# Mutations in a minibinder against a plasmid stabilization system protein

The target is a plasmid stabilization system protein from Cyanobacteriota.

Target sequence: MAIKFHKKAIKFLDKANPEDVENIREQINQIVIAVEVQGIIPFTELDIKKMKGDWEGFYRLLIGKNRFIFTIDIDSKDIEIYVIGTRGDVYKKNN

Starting binder sequence: GKNYDDITITPEMIARLSAEYAPEYRAFAAAHGLTPDEYLEKYGIGFLIMFLLIMIIKKLRNQ

The two are predicted to dock like this:
Amino acid sequence: MAIKFHKKAIKFLDKANPEDVENIREQINQIVIAVEVQGIIPFTELDIKKMKGDWEGFYRLLIGKNRFIFTIDIDSKDIEIYVIGTRGDVYKKNN
Amino acid sequence: GKNYDDITITPEMIARLSAEYAPEYRAFAAAHGLTPDEYLEKYGIGFLIMFLLIMIIKKLRNQ
Repeated sequence: MAIKFHKKAIKFLDKANPEDVENIREQINQIVIAVEVQGIIPFTELDIKKMKGDWEGFYRLLIGKNRFIFTIDIDSKDIEIYVIGTRGDVYKKNN
Repeated sequence: GKNYDDITITPEMIARLSAEYAPEYRAFAAAHGLTPDEYLEKYGIGFLIMFLLIMIIKKLRNQ
């Protein structure tokens, strides 16, 4: 498995405070374990929702006020994290 | 301003953590009263992923 962070997500993590980074680390750990060990997306354990419309095929993970927009390939177990931010920031598609 | 590129954390990069990033990793674990192996066992692989990512971001920030 590999985890790709797109540049928008990197920019957010570069500016995030230590408390947010720690919460993010904890939830990434839980996703990695669920995917690697169980081969599932942990919808019941974490606040993950399947997205619709222009974001069809993406998932959203909610951590406090921050959202992660991501994809996962169940066969390769590769994860791509496209954007991280607050509600008003992440649902803007590339304008 | 800074240019950010995509960063992919691979199993190979995680395996190399002790060789390339060990001093910062050891310092971080020691600040929590743990050896690197004890920290990994307690906090899991997500720690290594995020630690490696943050170290790469710090290198980009300081350019």

All structures and binding outcomes here are model predictions, and experiments might show something different.

## Y4K/I45G

This candidate comes out behind the starting design in the prediction. Binder loop residue Y4 originally lies against target K7, I10, K11 and D14 and hydrogen-bonds to D14, while I45, in the binder's third helix, grazes target V32. The mutant cannot be placed reliably, and the pair alone does not show which mutation is responsible.

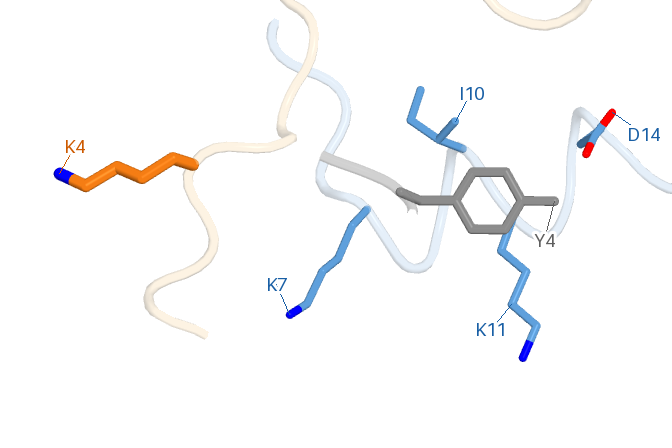
Y4K overlaid on the earlier design's pose near target K7, I10, K11 and D14, with the old side chain gray, the new one orange and target residues blue. The close-ups each come from a single predicted structure, whose polar contacts are dashed; the text goes by what most predictions agree on, which may be fewer bonds.

## Y4K

Alone, Y4K comes out about level with the starting design, which remains the running best. The lysine makes no lasting target contact, so the tyrosine's interactions appear dispensable here. The preceding setback therefore probably involves I45G, perhaps because glycine destabilizes the helix.

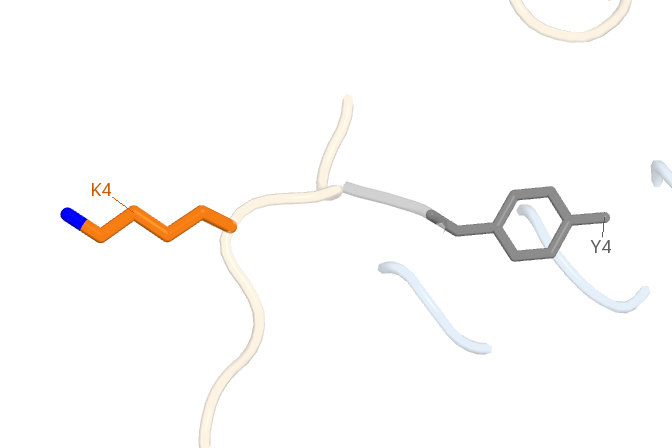
Y4K with the old binder overlaid on the new pose, and no target residue near enough to draw.

## I45L/G46Y

The prediction puts I45L/G46Y far behind. Binder I45 and G46 lightly contact target V32 and N29, respectively, and the mutant has no dependable docking arrangement. Tyrosine may be too bulky for a site that held glycine, although its effect cannot be separated from that of I45L.

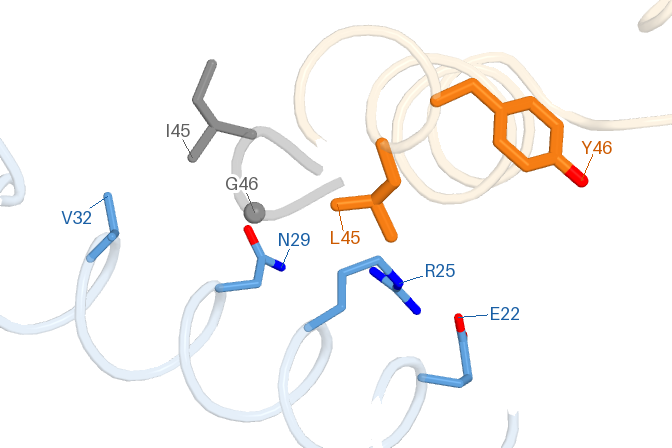
I45L/G46Y overlaid on the earlier pose, with target E22, R25, N29 and V32.

## T10Y

T10Y is roughly even with the running best and is not kept. In this binder loop, threonine only brushes target A2, whereas tyrosine rests against it. Binder F47 also gains contact with target N29, yet the added contacts bring no clear predicted benefit.

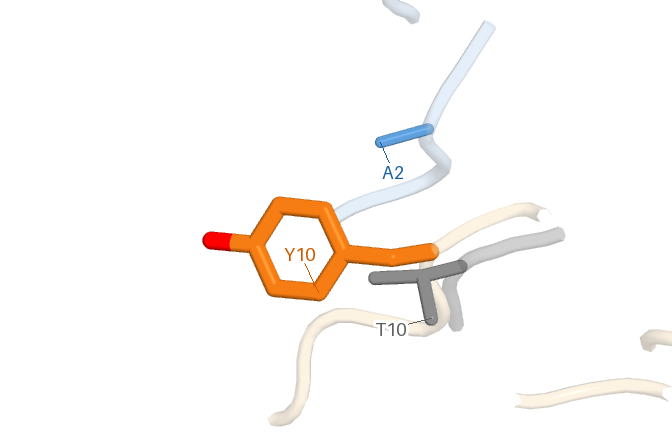
T10Y beside target A2.

## D6W/G46L

This pair falls far behind in the prediction. Binder loop residue D6 contacts target K4 and H6, forming a salt bridge with K4 and a hydrogen bond to the K7 backbone. Tryptophan cannot supply that charge, and leucine at binder position 46 may crowd target N29. Either could contribute, but the mutant's placement is too uncertain to tell.

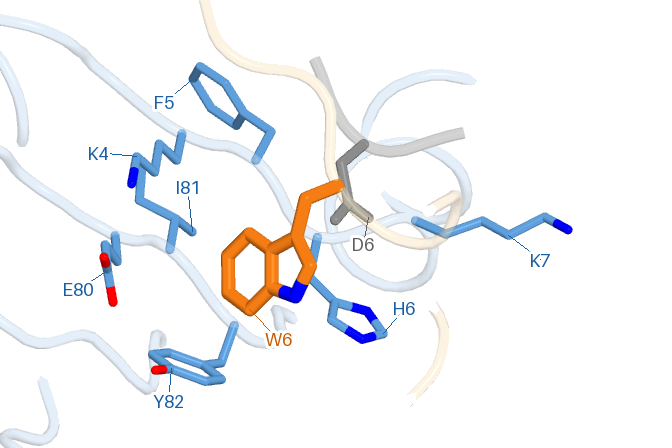
D6W with target residues including K4, F5, H6 and K7.

## I7D

With I7D, the candidate comes out far behind the running best. Binder I7 belongs to a strand that pairs with the backbone of target F5, and its side chain meets target I10. No reliable complex is predicted with aspartate. A likely reason is the cost of burying a charge against a nonpolar surface, compounded by aspartate's low preference for strands.

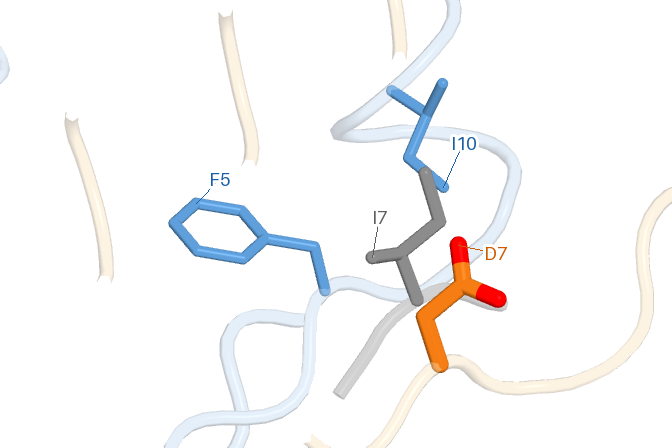
I7D beside target F5 and I10.

## I9L

I9L comes out ahead in the prediction and becomes the running best. Both residues keep the binder strand's backbone hydrogen bond to target I3. Elsewhere, binder F47 gains contact with target N29, and binder Y4 loses contact with target K7. These shifts do not clearly explain the gain, though leucine's shape may fit better.

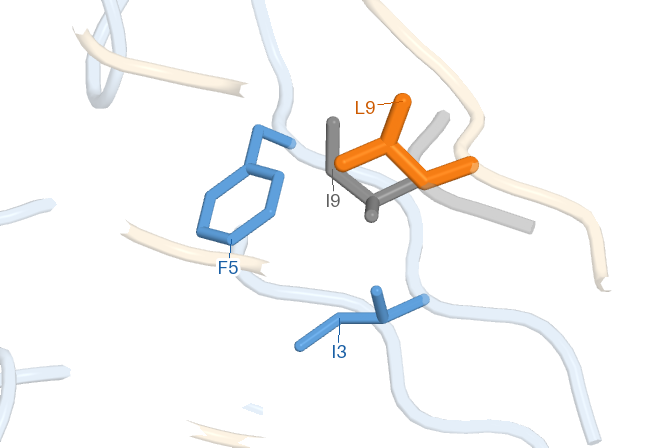
I9L beside target I3 and F5.

## I7V/L9F

The prediction places I7V/L9F ahead of the I9L design, and both mutations are carried forward. Binder V7 preserves the backbone bond to target F5 and the contact with I10. Binder F9 retains the bond to target I3 and adds packing against F5, plausibly a favorable meeting of aromatic rings.

Binder K2 also gains a salt bridge to target D14, and binder Y4 and L53 reach target K7 and I10, respectively, while binder P11 leaves target M1. This comparison cannot divide the credit between the mutations.

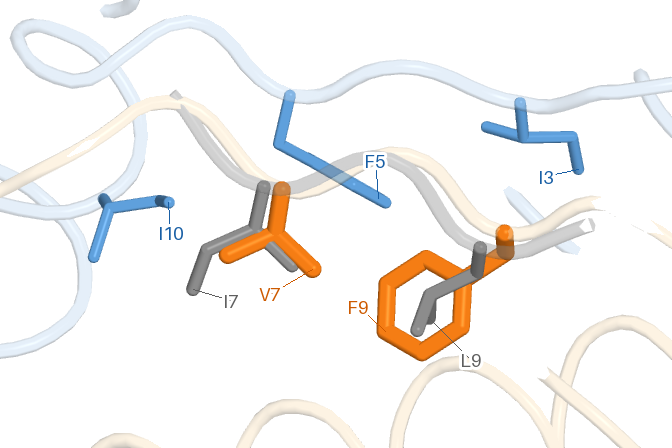
I7V/L9F with target I3, F5 and I10.

## V7R/F9R

This candidate lands far behind the running best. Binder V7 and F9 cover target I10 and F5, whereas the double arginine mutant has no trustworthy placement. Long, charged side chains probably suit this hydrophobic patch poorly, although neither mutation is tested separately.

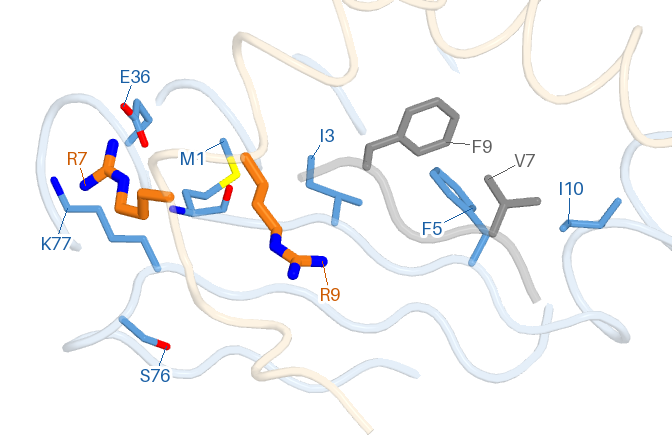
V7R/F9R overlaid on the earlier pose, with target residues including I3, F5 and I10.

## F9Q/L53I

F9Q/L53I comes out far behind in the prediction. In the running best, binder F9 on the strand and L53 on the third helix both meet target F5, and L53 also reaches target I10. The mutant's contacts are uncertain. Polar glutamine and β-branched isoleucine could each disturb this nonpolar cluster.

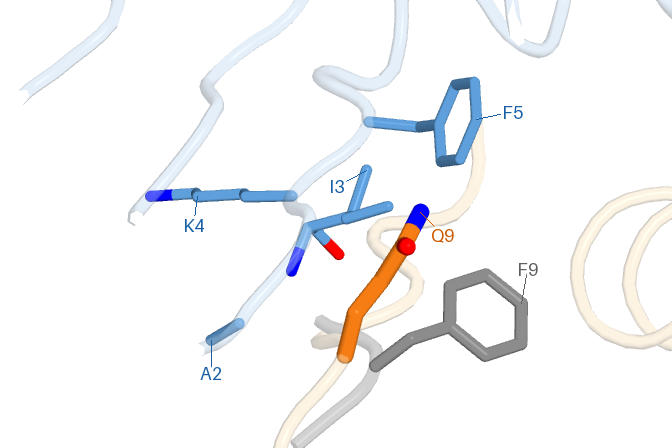
F9Q overlaid on the earlier pose, with target A2, I3, K4 and F5.

## F9I

Restoring isoleucine at binder position 9 leaves the candidate far behind. The backbone bond to target I3 survives, but this position's packing against target F5 disappears. Binder L53 and I57 lose target I10, and binder K2 loses its salt bridge, although binder R61 gains packing against target D14. Because V7 is unchanged, the comparison isolates phenylalanine's predicted advantage over isoleucine in this background.

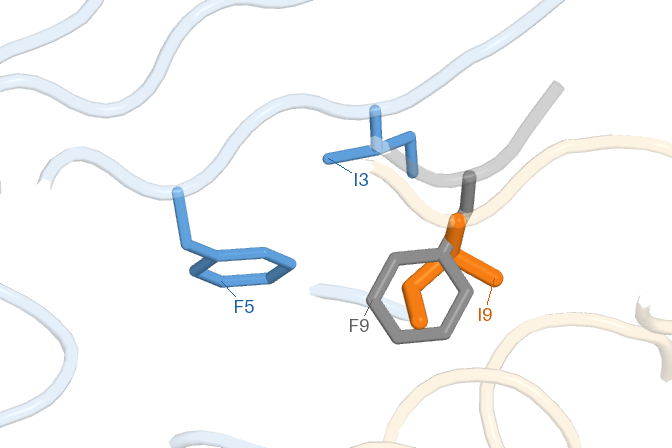
F9I beside target I3 and F5.

## L60R

L60R moves ahead in the prediction and is the new running best. Leucine at this site in the binder's third helix has no persistent target contact, and arginine only skims target I10. Binder P11 regains target M1, while binder K2, I49 and I57 lose interactions with target D14, I3 and L13, respectively. The contacts leave the gain unexplained, though a charged residue may suit a possibly exposed site.

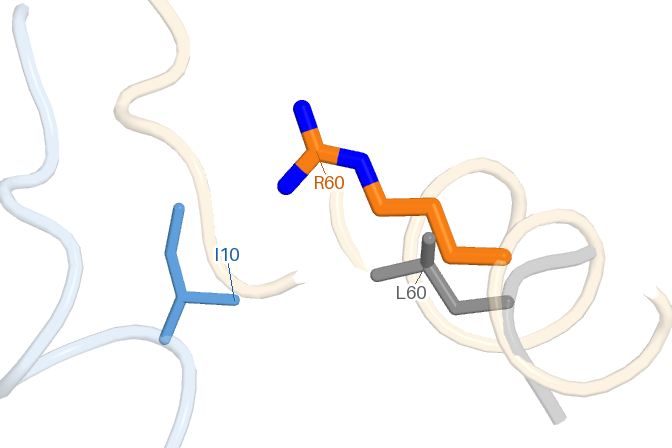
L60R near target I10.

## F9T

Against the running best, F9T comes out far behind. Threonine keeps the strand pairing with target I3 and adds a hydrogen bond to its backbone, but gives up the packing against target F5. Binder I49, I54 and I57 gain contacts with target I3, V21 and L13, respectively, while binder P11 loses target M1. These additions apparently cannot replace a large hydrophobic side chain at position 9.

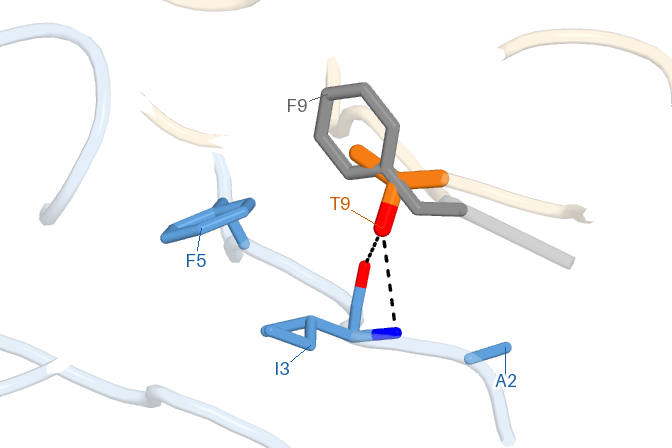
F9T with target A2, I3 and F5.

## K2P/F47D

The pair comes out ahead in the prediction, and both mutations join the running best. Binder F47, in the third helix, lies against target R25, E26 and N29, with a backbone hydrogen bond to N29. D47 makes backbone hydrogen bonds to R25 and N29 and a salt bridge with R25, which binder F28 now contacts too. In the binder's first loop, proline gives up K2's marginal contact with target D14. Charge pairing with R25 is a plausible source of the gain, but K2P may also contribute.

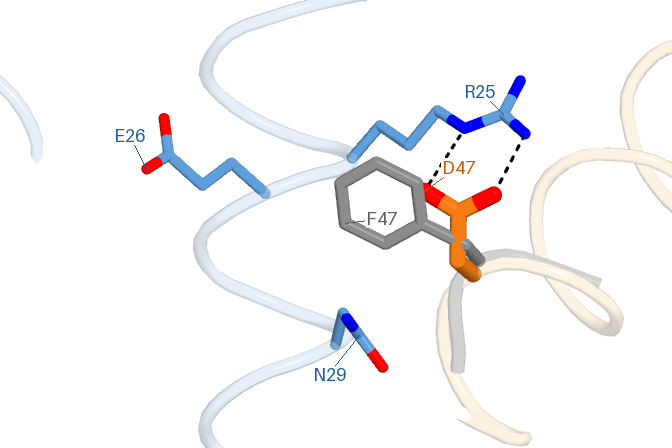
F47D with target R25, E26 and N29.

## V7Y

V7Y comes out behind the running best. Tyrosine maintains the backbone bond to target F5 but loses valine's contact with target I10, while binder T8 gains contact with target K4. The site seems to prefer a compact aliphatic side chain to a large ring.

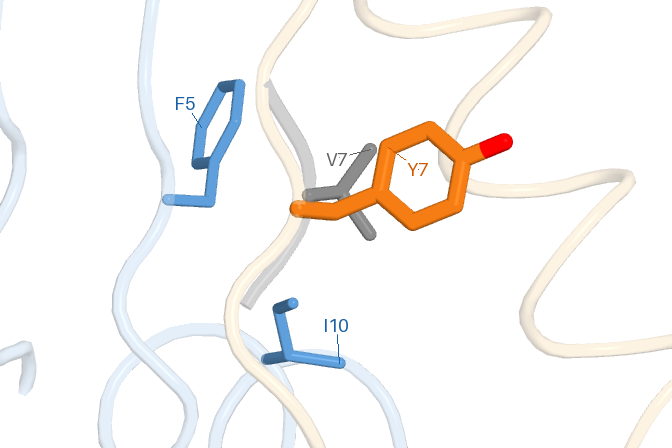
V7Y beside target F5 and I10.

## Y4R/G46Q

The prediction leaves Y4R/G46Q far behind. Binder R4 holds none of tyrosine's contacts, and Q46 trades glycine's backbone hydrogen bond to target N29 for packing against N29, V32 and I33. Binder Y43 also loses its backbone bond to N29 and binder P11 leaves target M1, although binder D5, T8 and D47 gain interactions. Since Y4K was tolerated earlier, added bulk at position 46 is the likelier cause, but it is not isolated.

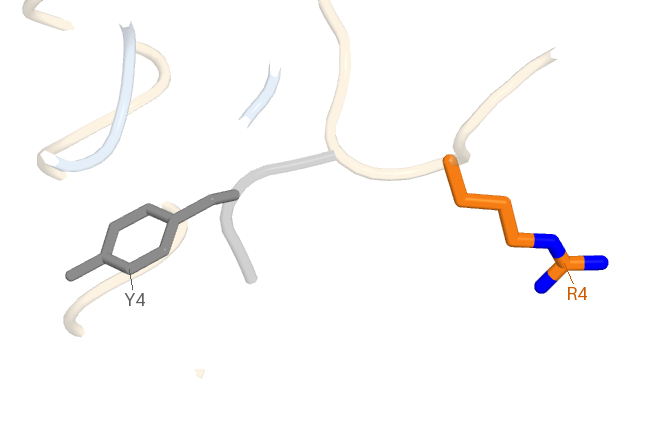
Y4R with the old binder overlaid on the new pose, and no target residue within drawing range.

## K2P/I7V/I9F/F47D/L60R

The overall best design is: GPNYDDVTFTPEMIARLSAEYAPEYRAFAAAHGLTPDEYLEKYGIGDLIMFLLIMIIKKRRNQ

It comes out far ahead of the starting design in the prediction, and its interface is modelled with confidence.

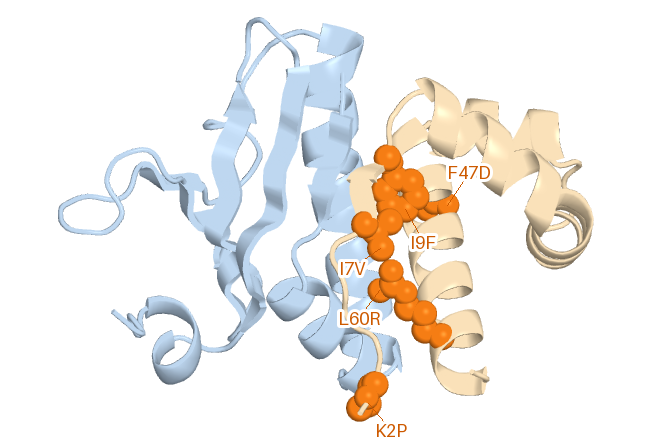
The whole final complex, with the target pale blue, the binder pale orange and side chains that differ from the start as orange spheres.

## What the predictions favor

The predictions favor a binder strand paired with the backbone of target I3 and F5, carrying valine or isoleucine at position 7 against target I10 and phenylalanine at position 9 against target F5. Hydrophobic binder residues I49, M50, L53 and I57 extend this cluster from the third helix.

Around it, the favored design pairs binder D6 with target K4, D47 with target R25, and R61 with target D14, though none of these salt bridges is tested alone. Arginine is preferred to leucine at binder position 60, while Y4 appears replaceable despite its contacts.

The predictions disfavor charge or a large ring at binder position 7, and polar or smaller replacements for F9. Glycine appears safest at position 46, beside target N29: every candidate with a larger residue there falls far behind, although each also carries a second mutation.